The target is an EthD domain-containing protein from Colletotrichum.

Target sequence: MTQQKPVASRTALALTGPAPERGRYLRITMYIRKLPGITDEYFHAYWANNHREAALANSTFAAKIRRYSQYHITPELREQAARLGGTVLDFDGAAEFWVESLEDWEAIWGDPEFVRILSADMANFVLEPLHVTLGYDYLVVGKDWEAAPAA

Starting minibinder sequence: GKKMSPLEIFLKHEDDLYEIAKAEPNNKSVPKVYMKLFFVAFFSADREKFRKAAEDHYNSVKSPKLKAALKKIIEDAS

A model of the two together, with the target as the first chain:
Amino acid sequence: MTQQKPVASRTALALTGPAPERGRYLRITMYIRKLPGITDEYFHAYWANNHREAALANSTFAAKIRRYSQYHITPELREQAARLGGTVLDFDGAAEFWVESLEDWEAIWGDPEFVRILSADMANFVLEPLHVTLGYDYLVVGKDWEAAPAA
Amino acid sequence: GKKMSPLEIFLKHEDDLYEIAKAEPNNKSVPKVYMKLFFVAFFSADREKFRKAAEDHYNSVKSPKLKAALKKIIEDAS
């Protein structure tokens, strides 16, 4: 039985296998931090209920969003992640959205009513700046999710 | 005193921008200004970047109401 040698160079390994199959929808992740003057309990409840309802009430958002989820990070989970030994991101959560395209995402934010609602409501519980990433999911294990219908 | 952050400036003028969008529904420049200033205010919090975004739009838009709102925003960001 041959023992695998340590990699002497980070670029030594050849690529294997076919290109991965990309998910259909563009995923936007917005990492957020709570305002310092509110509790963690208040932040998570407000985001999960008050803010969620404000966003869902907008017709442009409802027409363009295929999936929306909230990733809630508590102080306890941050402490547990730190015990794993890695560098832990210092956020209180991430709002995650899936849309057909960047154009659809930009159309949501091009709706002045959506911007007005969201800007006023975010100022109640979110500390600026937000941090954003764009990407595509590549499903490796598990079952794909069911998209919300287009309006 | 203390200089306003981009978010404070955006929120101060947000009613004016919203009313212009309602009054000029076919003017595509208004939503673009809304989106750009919002994103710089919330996603970067960079006062200089916010001012430059406002100035760039001021120099390109034609609506007198939108230009006037942008001029006030530039003044607050200066």
């Amino acid at each position: 039985m041959t023992q695998q040698k340590p990699v002497a160079s980070r670029t030594a390994l050849a690529l294997t296998g076919p290109a991965p199959e990309r998910g259909r929808y563009l995923r936007i992740t917005m990492y957020i931090r709570k305002l310092p003057g509110i509790t963690d309990e208040y932040f998570h409840a407000y985001w999960a209920n008050n803010h969620r309802e404000a966003a869902l009430a907008n017709s442009t958002f409802a027409a363009k969003i295929r999936r929306y989820s909230q990733y809630h990070i508590t102080p306890e989970l941050r402490e547990q992640a730190a015990r794993l030994g890695g560098t832990v991101l210092d956020f209180d959560g991430a709002a995650e959205f899936w849309v057909e395209s960047l154009e659809d995402w930009e159309a949501i934010w091009g709706d002045p009513e959506f911007v007005r609602i969201l800007s006023a409501d975010m100022a109640n519980f979110v500390l600026e700046p937000l941090h954003v990433t764009l990407g595509y999911d590549y499903l490796v294990v598990g079952k794909d999710w069911e998209a919300a219908p287009a309006a | 005193g203390k200089k306003m952050s981009p978010l404070e400036i955006f929120l101060k003028h947000e009613d004016d921008l919203y009313e212009i969008a309602k009054a000029e529904p076919n003017n595509k420049s208004v939503p673009k200004v809304y989106m750009k200033l919002f994103f710089v205010a919330f996603f970067s919090a960079d006062r200089e970047k916010f001012r430059k975004a406002a100035e760039d739009h001021y120099n390109s838009v034609k609506s007198p109401k939108l230009k006037a709102a942008l001029k006030k925003i530039i003044e607050d960001a200066s």

All structures here are computed, and every effect on binding is a prediction drawn from them rather than a measurement.

The first variant carries Y18E in helix 1 of the binder, where Y18 lies against target residues P112, E113 and R116. It is predicted to perform far worse than its parent, the starting design, which is retained. The variant cannot be placed on the target with confidence. Glutamate probably fails because it removes a broad ring from the proline and brings a negative charge toward E113.

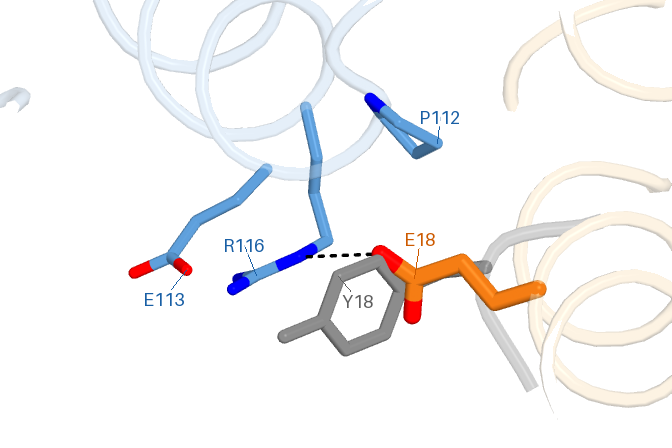
Y18E beside target P112, E113 and R116, with the old side chain in gray, the new one in orange and target residues in blue. Each close-up shows one of several predicted models, with close polar atoms joined by dashes; the discussion ignores those that don't recur across predictions.

The next variant combines E14V and F42M. Binder E14 forms a salt bridge with target R116, while F42, in helix 2, touches target S119, M122 and L130. Predicted affinity rises sharply, and this variant becomes the parent. V14 rests against R116 without the salt bridge. M42 contacts target M122, V126 and L130, keeping a backbone hydrogen bond to L130, and binder L11 gains target A120. Better nonpolar packing may be responsible, but this comparison cannot apportion the credit.

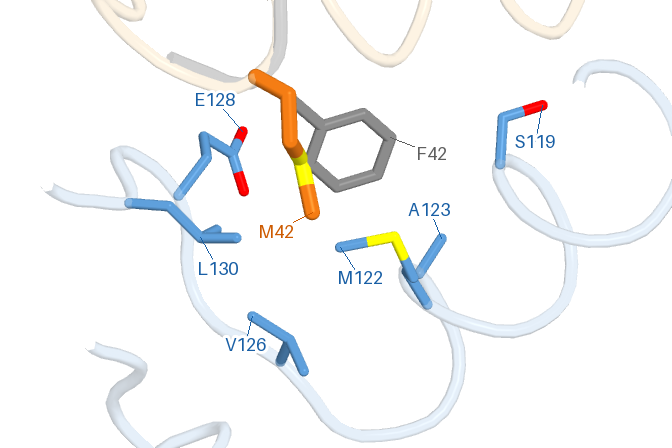
F42M with target S119, M122, A123, V126, E128 and L130.

S5T is examined in a binder loop, where S5 only grazes target E128. Modeled binding is greatly diminished, and the parent is kept. T5 forms a hydrogen bond to E128, but binder L7 loses its contact with E128 and binder P31 leaves target G110. The branched side chain may disturb the seating of the binder at a cost that the hydrogen bond does not repay.

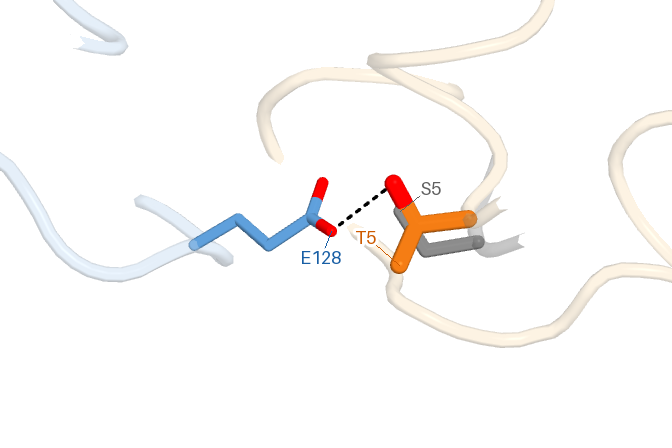
S5T with target E128.

Y34M replaces a helix 2 tyrosine that lies on target P112 and V115. After this substitution, the binder is expected to gain affinity, and M34 is carried forward. The methionine touches P112 alone, and binder P31 moves from target G110 onto P112. A slimmer, flexible side chain plausibly lets this end of the helix settle around the target proline.

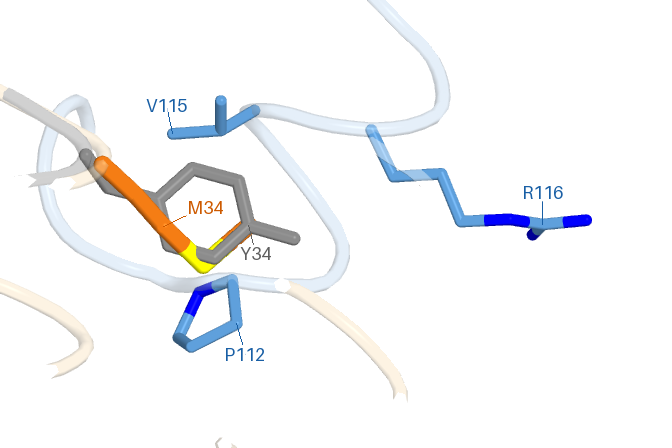
Y34M with target P112, V115 and R116.

M35K alters the adjacent binder residue, which contacts target E106, W109 and G110. Against the target, this variant is predicted to perform far worse than the parent and is set aside. The binder shifts, K35 finds no stable partner, and the contacts of binder L7 with target E128 and binder F43 with target V132 disappear. Although E106 offers an opposite charge, the site appears to favor nonpolar packing against W109.

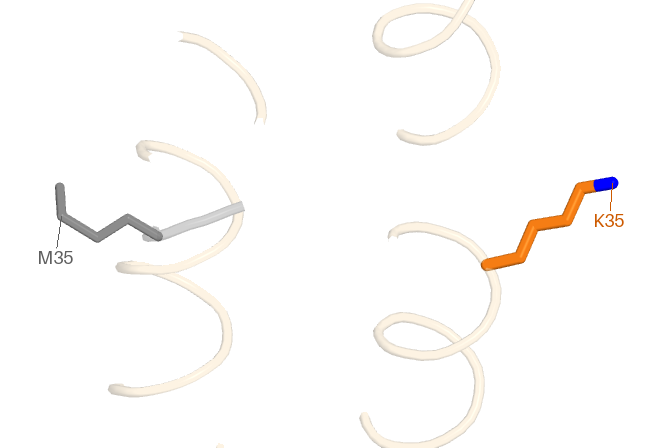
M35K, with the parent binder superimposed on the new pose and no target residue near enough to draw.

F39V shrinks a helix 2 side chain that rests on target W109. Predicted affinity is essentially flat, and the parent keeps F39. V39 still reaches W109, and binder F43 now touches the tryptophan too. An aromatic ring therefore seems dispensable at position 39, at least when a smaller hydrophobic group takes its place.

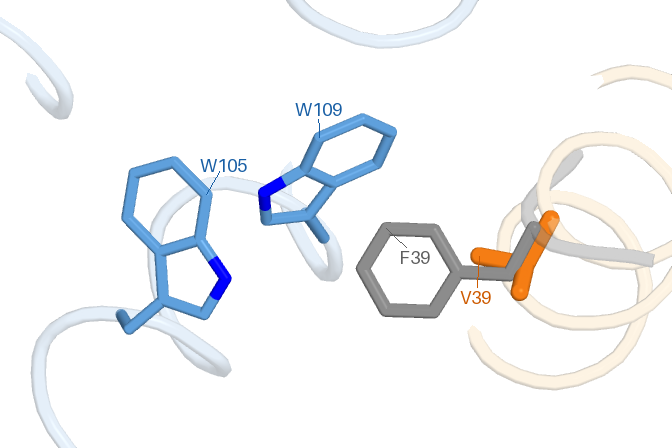
F39V with target W105 and W109.

M34Q is examined next, placing an amide where binder M34 touches target P112. Computed binding is largely unaffected, so M34 stays. Q34 lies against target P112 and V115 and donates a hydrogen bond to the P112 backbone. Glutamine has about the same reach as methionine, and the new bond may just offset the cost of removing its amide from water.

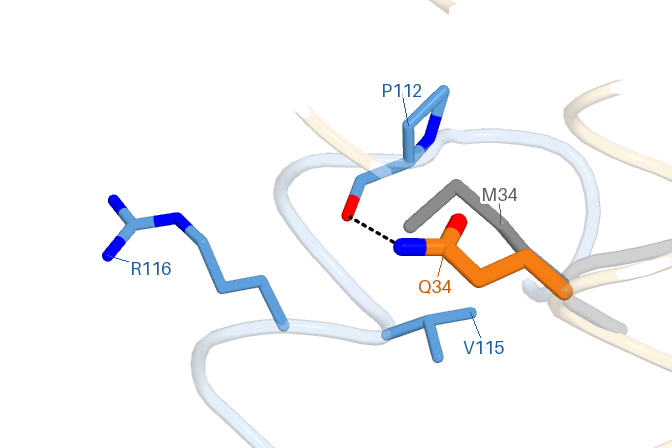
M34Q with target P112, V115 and R116.

M35H puts an imidazole ring in place of the binder methionine that spans target E106, W109 and G110. After this substitution, the binder is expected to lose affinity relative to the parent, which is retained. H35 keeps only W109; binder F43 gains W109, while binder L7 loses target E128. The shorter, more rigid and more polar side chain probably covers this patch less completely.

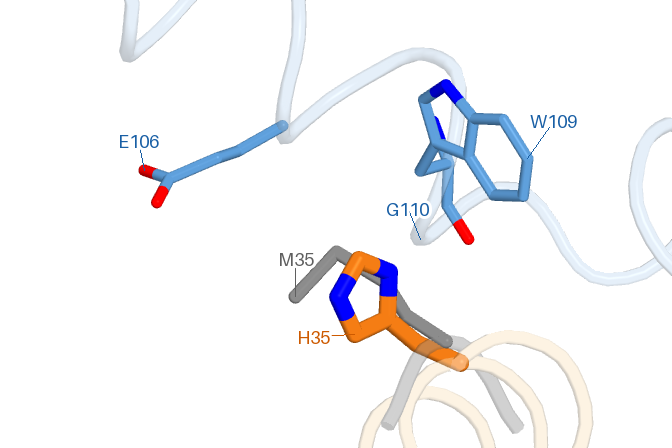
M35H with target E106, W109 and G110.

M35N introduces a small amide at the same binder position, again facing target E106, W109 and G110. The variant is predicted to perform far worse than the parent and is dropped. No reliable binding arrangement emerges, so its contacts cannot be read. Together with lysine and histidine, asparagine suggests that this position needs both length and nonpolar character.

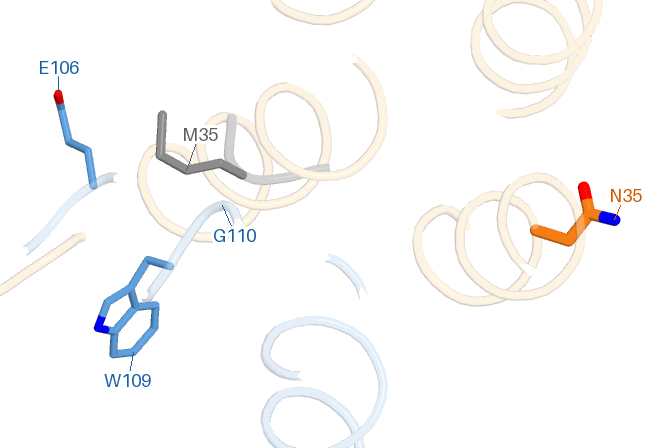
M35N superimposed on the parent's pose, with target E106, W109 and G110.

M42F restores the starting residue where binder M42 now touches target M122 and L130. Predicted affinity stays about level, and the parent keeps M42. F42 preserves those contacts and the backbone hydrogen bond to L130 and adds target S119, while binder F38 gains M122. Either hydrophobic residue seems to serve. This points to E14V as the likelier source of the earlier paired gain, although the parent has since acquired M34.

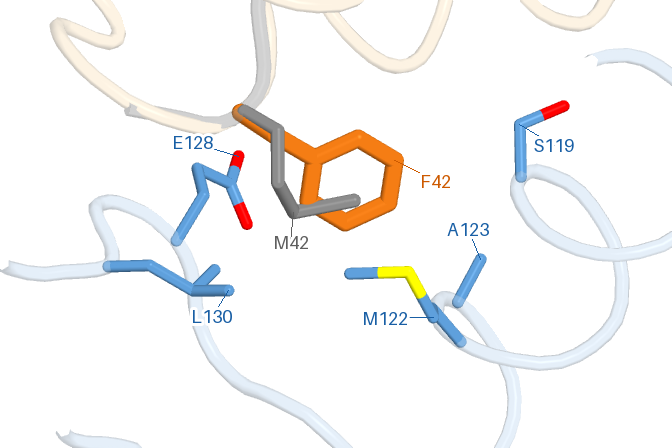
M42F with target S119, M122, A123, E128 and L130.

V14D and M34F are examined together. In the parent, V14 lies against target R116 and M34 against target P112. Modeled binding is strongly diminished, and neither substitution is kept. D14 touches R116 without forming a salt bridge, and F34 contacts target P112 and V115. Binder P31 returns from P112 to target G110, and binder L7 loses target E128. The pair recreates the acid and the aromatic ring of the starting design, and either or both could account for the loss.

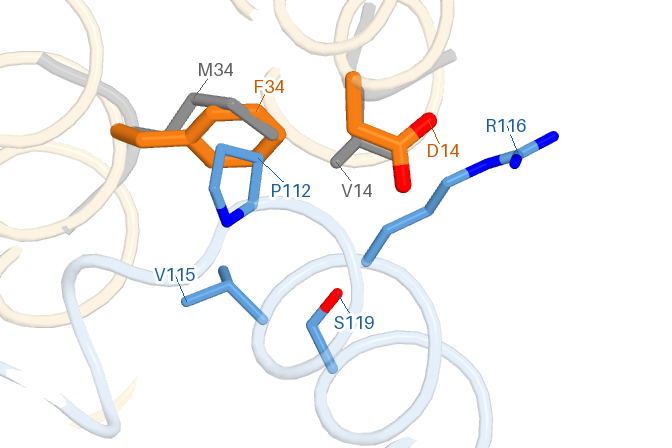
M34F and V14D with target P112, V115, R116 and S119.

F39K places a positive charge where the binder's phenylalanine meets target W109. After this substitution, a large loss in affinity is expected, and the parent is unchanged. The modeling yields no trustworthy complex. Since valine is tolerated here, the likely problem is the charged group beside a nonpolar surface, more than the missing ring.

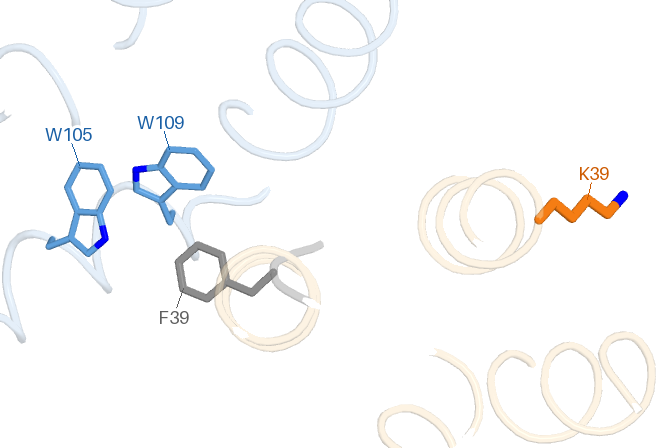
F39K superimposed on the parent's pose, with target W105 and W109.

F39Q replaces the same neighbor of target W109 with a neutral, polar residue. This variant is predicted to perform far worse than the parent and is not carried forward. The binder changes position, Q39 makes no consistent target contact, and binder F43 loses target V132. Polarity even without charge thus appears enough to unsettle this part of helix 2.

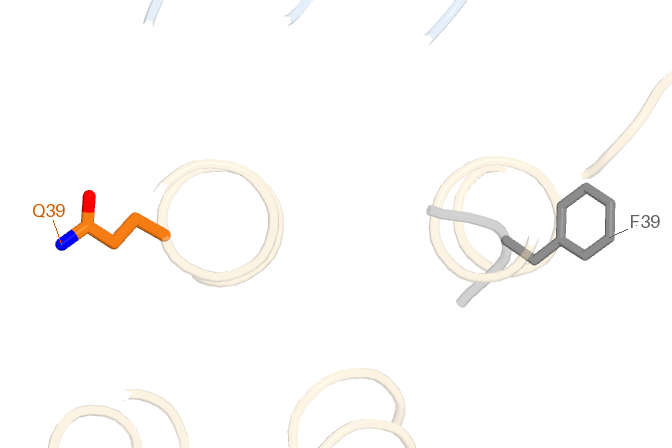
F39Q, with the parent binder superimposed on the new pose and no target residue near enough to draw.

F43A truncates a helix 2 residue that contacts M30 and V132 in the target's strands and L130 in a target loop. Predicted affinity falls steeply, so F43 is retained. A43 only brushes target P129 and L130, and binder A45 loses its contact with P129. A methyl group presumably cannot reach across this hydrophobic patch and leaves it uncovered.

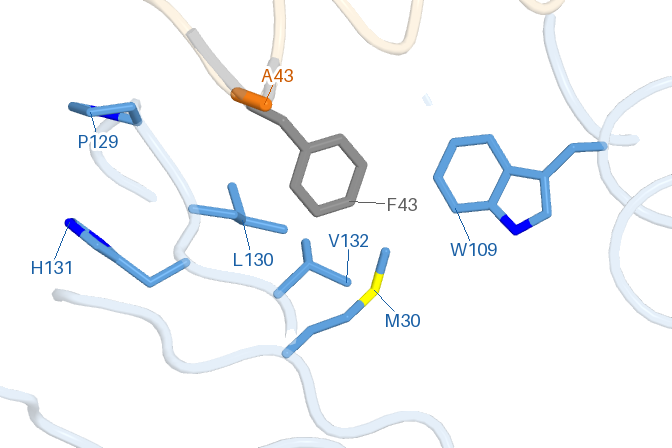
F43A with target M30, W109, P129, L130, H131 and V132.

D15E and M35D are examined as a pair. Binder D15, in helix 1, forms a salt bridge with target R116, and M35 covers target E106, W109 and G110. Computed binding is greatly diminished, and the parent stands. The variant has no dependable placement on the target. A short acid near E106 and W109 would fit the other losses at position 35, but the effect of D15E cannot be separated from it.

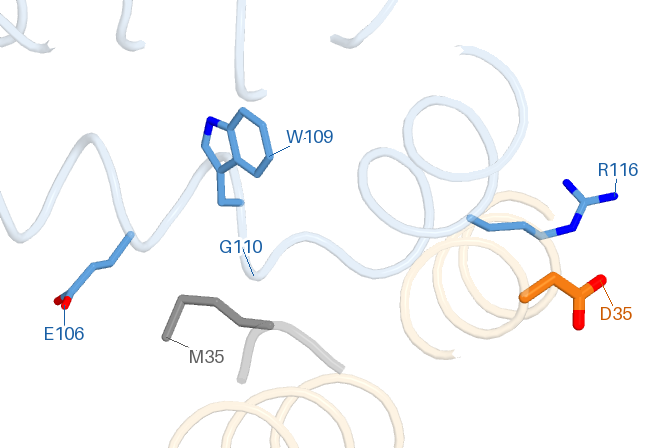
M35D superimposed on the parent's pose, with target E106, W109, G110 and R116.

Another variant combines L7K, in helix 1, with F39L. Binder L7 touches target A123 and E128, and F39 touches target W109. After both substitutions, the binder is expected to roughly match the parent in affinity, and neither is adopted. K7 forms a salt bridge with E128, L39 has no persistent target contact, and binder F38 gains target M122. Both changes may be neutral, or the salt bridge may compensate for lost packing on W109.

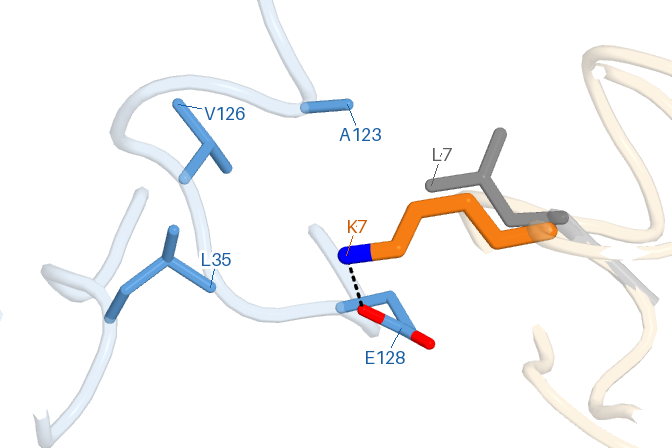
L7K with target residues L35, A123, V126 and E128.

F38I changes a helix 2 residue that sits against target W109, V115 and S119. The variant is predicted to perform better than the parent and replaces it. I38 keeps the same partners. Binder M42 gains W109 while giving up its packing against target L130, and binder F10 loses S119. The more compact isoleucine may leave room for M42 to approach the tryptophan.

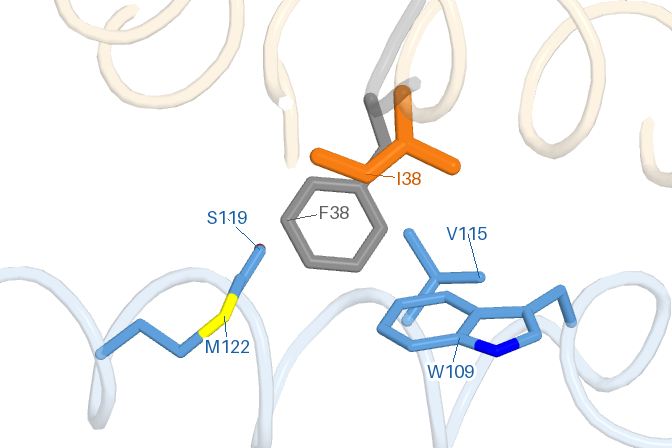
F38I with target W109, V115, S119 and M122.

M34Q is now made in the I38 parent, where M34 touches both target P112 and V115. Predicted affinity goes down, and M34 is retained. Q34 touches the same residues but lacks the backbone hydrogen bond seen earlier. Binder P31 slips from P112 to target G110, binder M35 loses G110, and binder M42 loses target M30. Without that bond the amide may go uncompensated, which would explain why a substitution tolerated in one parent is costly in another.

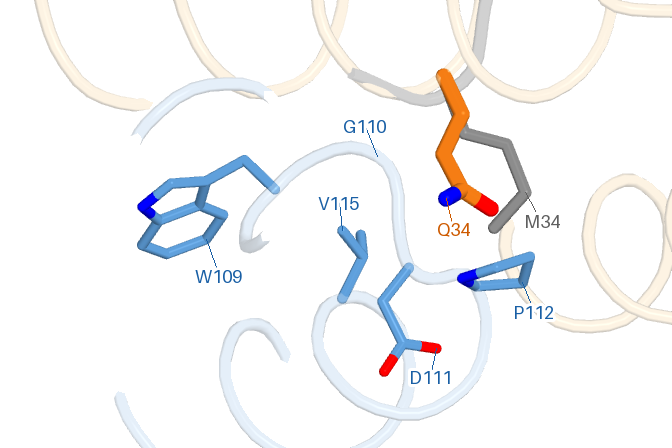
M34Q with target W109, G110, D111, P112 and V115.

L11Q puts an amide in helix 1, where the leucine lies against target S119 and A120. Modeled binding is greatly diminished by it, and the parent keeps L11. No convincing bound arrangement is obtained. These small target residues probably present a shallow surface that suits leucine and offers a buried amide little in return.

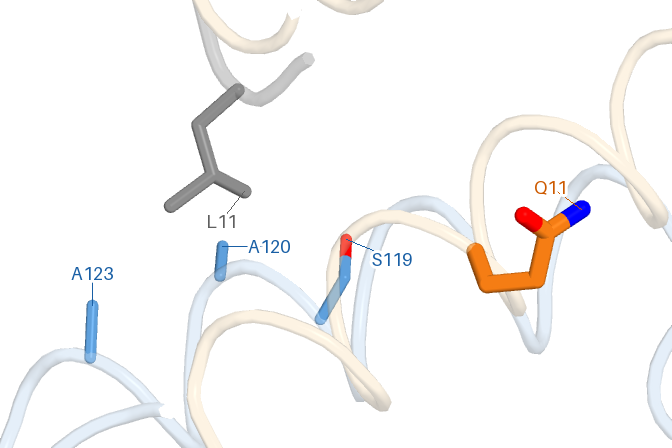
L11Q superimposed on the parent's pose, with target S119, A120 and A123.

The best design overall carries E14V, Y34M, F38I and F42M. It is predicted to bind far better than the starting design, and its interface is modeled with confidence.

Final sequence: GKKMSPLEIFLKHVDDLYEIAKAEPNNKSVPKVMMKLIFVAMFSADREKFRKAAEDHYNSVKSPKLKAALKKIIEDAS

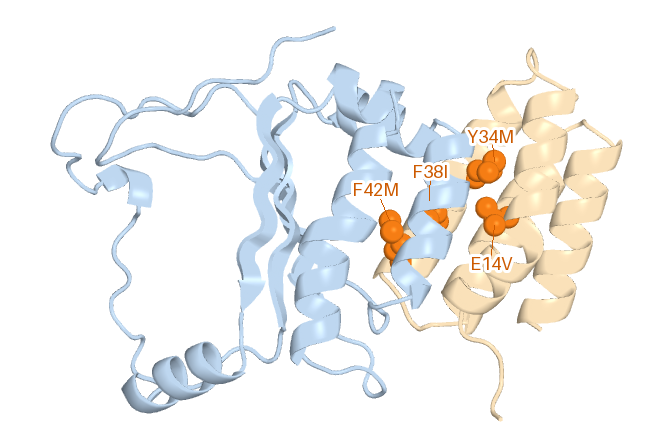
The whole final complex, with the target in pale blue, the binder in pale orange and side chains that differ from the start as orange spheres.

The predictions favor a binder that presents a largely nonpolar face to the target's helical surface from E106 to M122 and to the patch formed by M30, L130 and V132. On binder helix 2, they favor methionine at 34 against target P112, methionine at 35 across target E106, W109 and G110, and isoleucine over phenylalanine at 38. Position 39 accepts phenylalanine or valine, and position 42 accepts methionine or phenylalanine, both with a backbone hydrogen bond to target L130. Position 43 appears to need a large hydrophobic side chain. On helix 1, the preferred residues are L11 against target S119 and A120, Y18 across target P112, E113 and R116, and probably valine at 14 beside R116.

The predictions disfavor polar or charged replacements at binder positions 11, 35 and 39, an acid at 18, truncation at 43 and threonine at 5. No variant that adds a hydrogen bond or salt bridge at a substituted position improves predicted binding, so well-fitted hydrophobic packing appears to matter most against this target.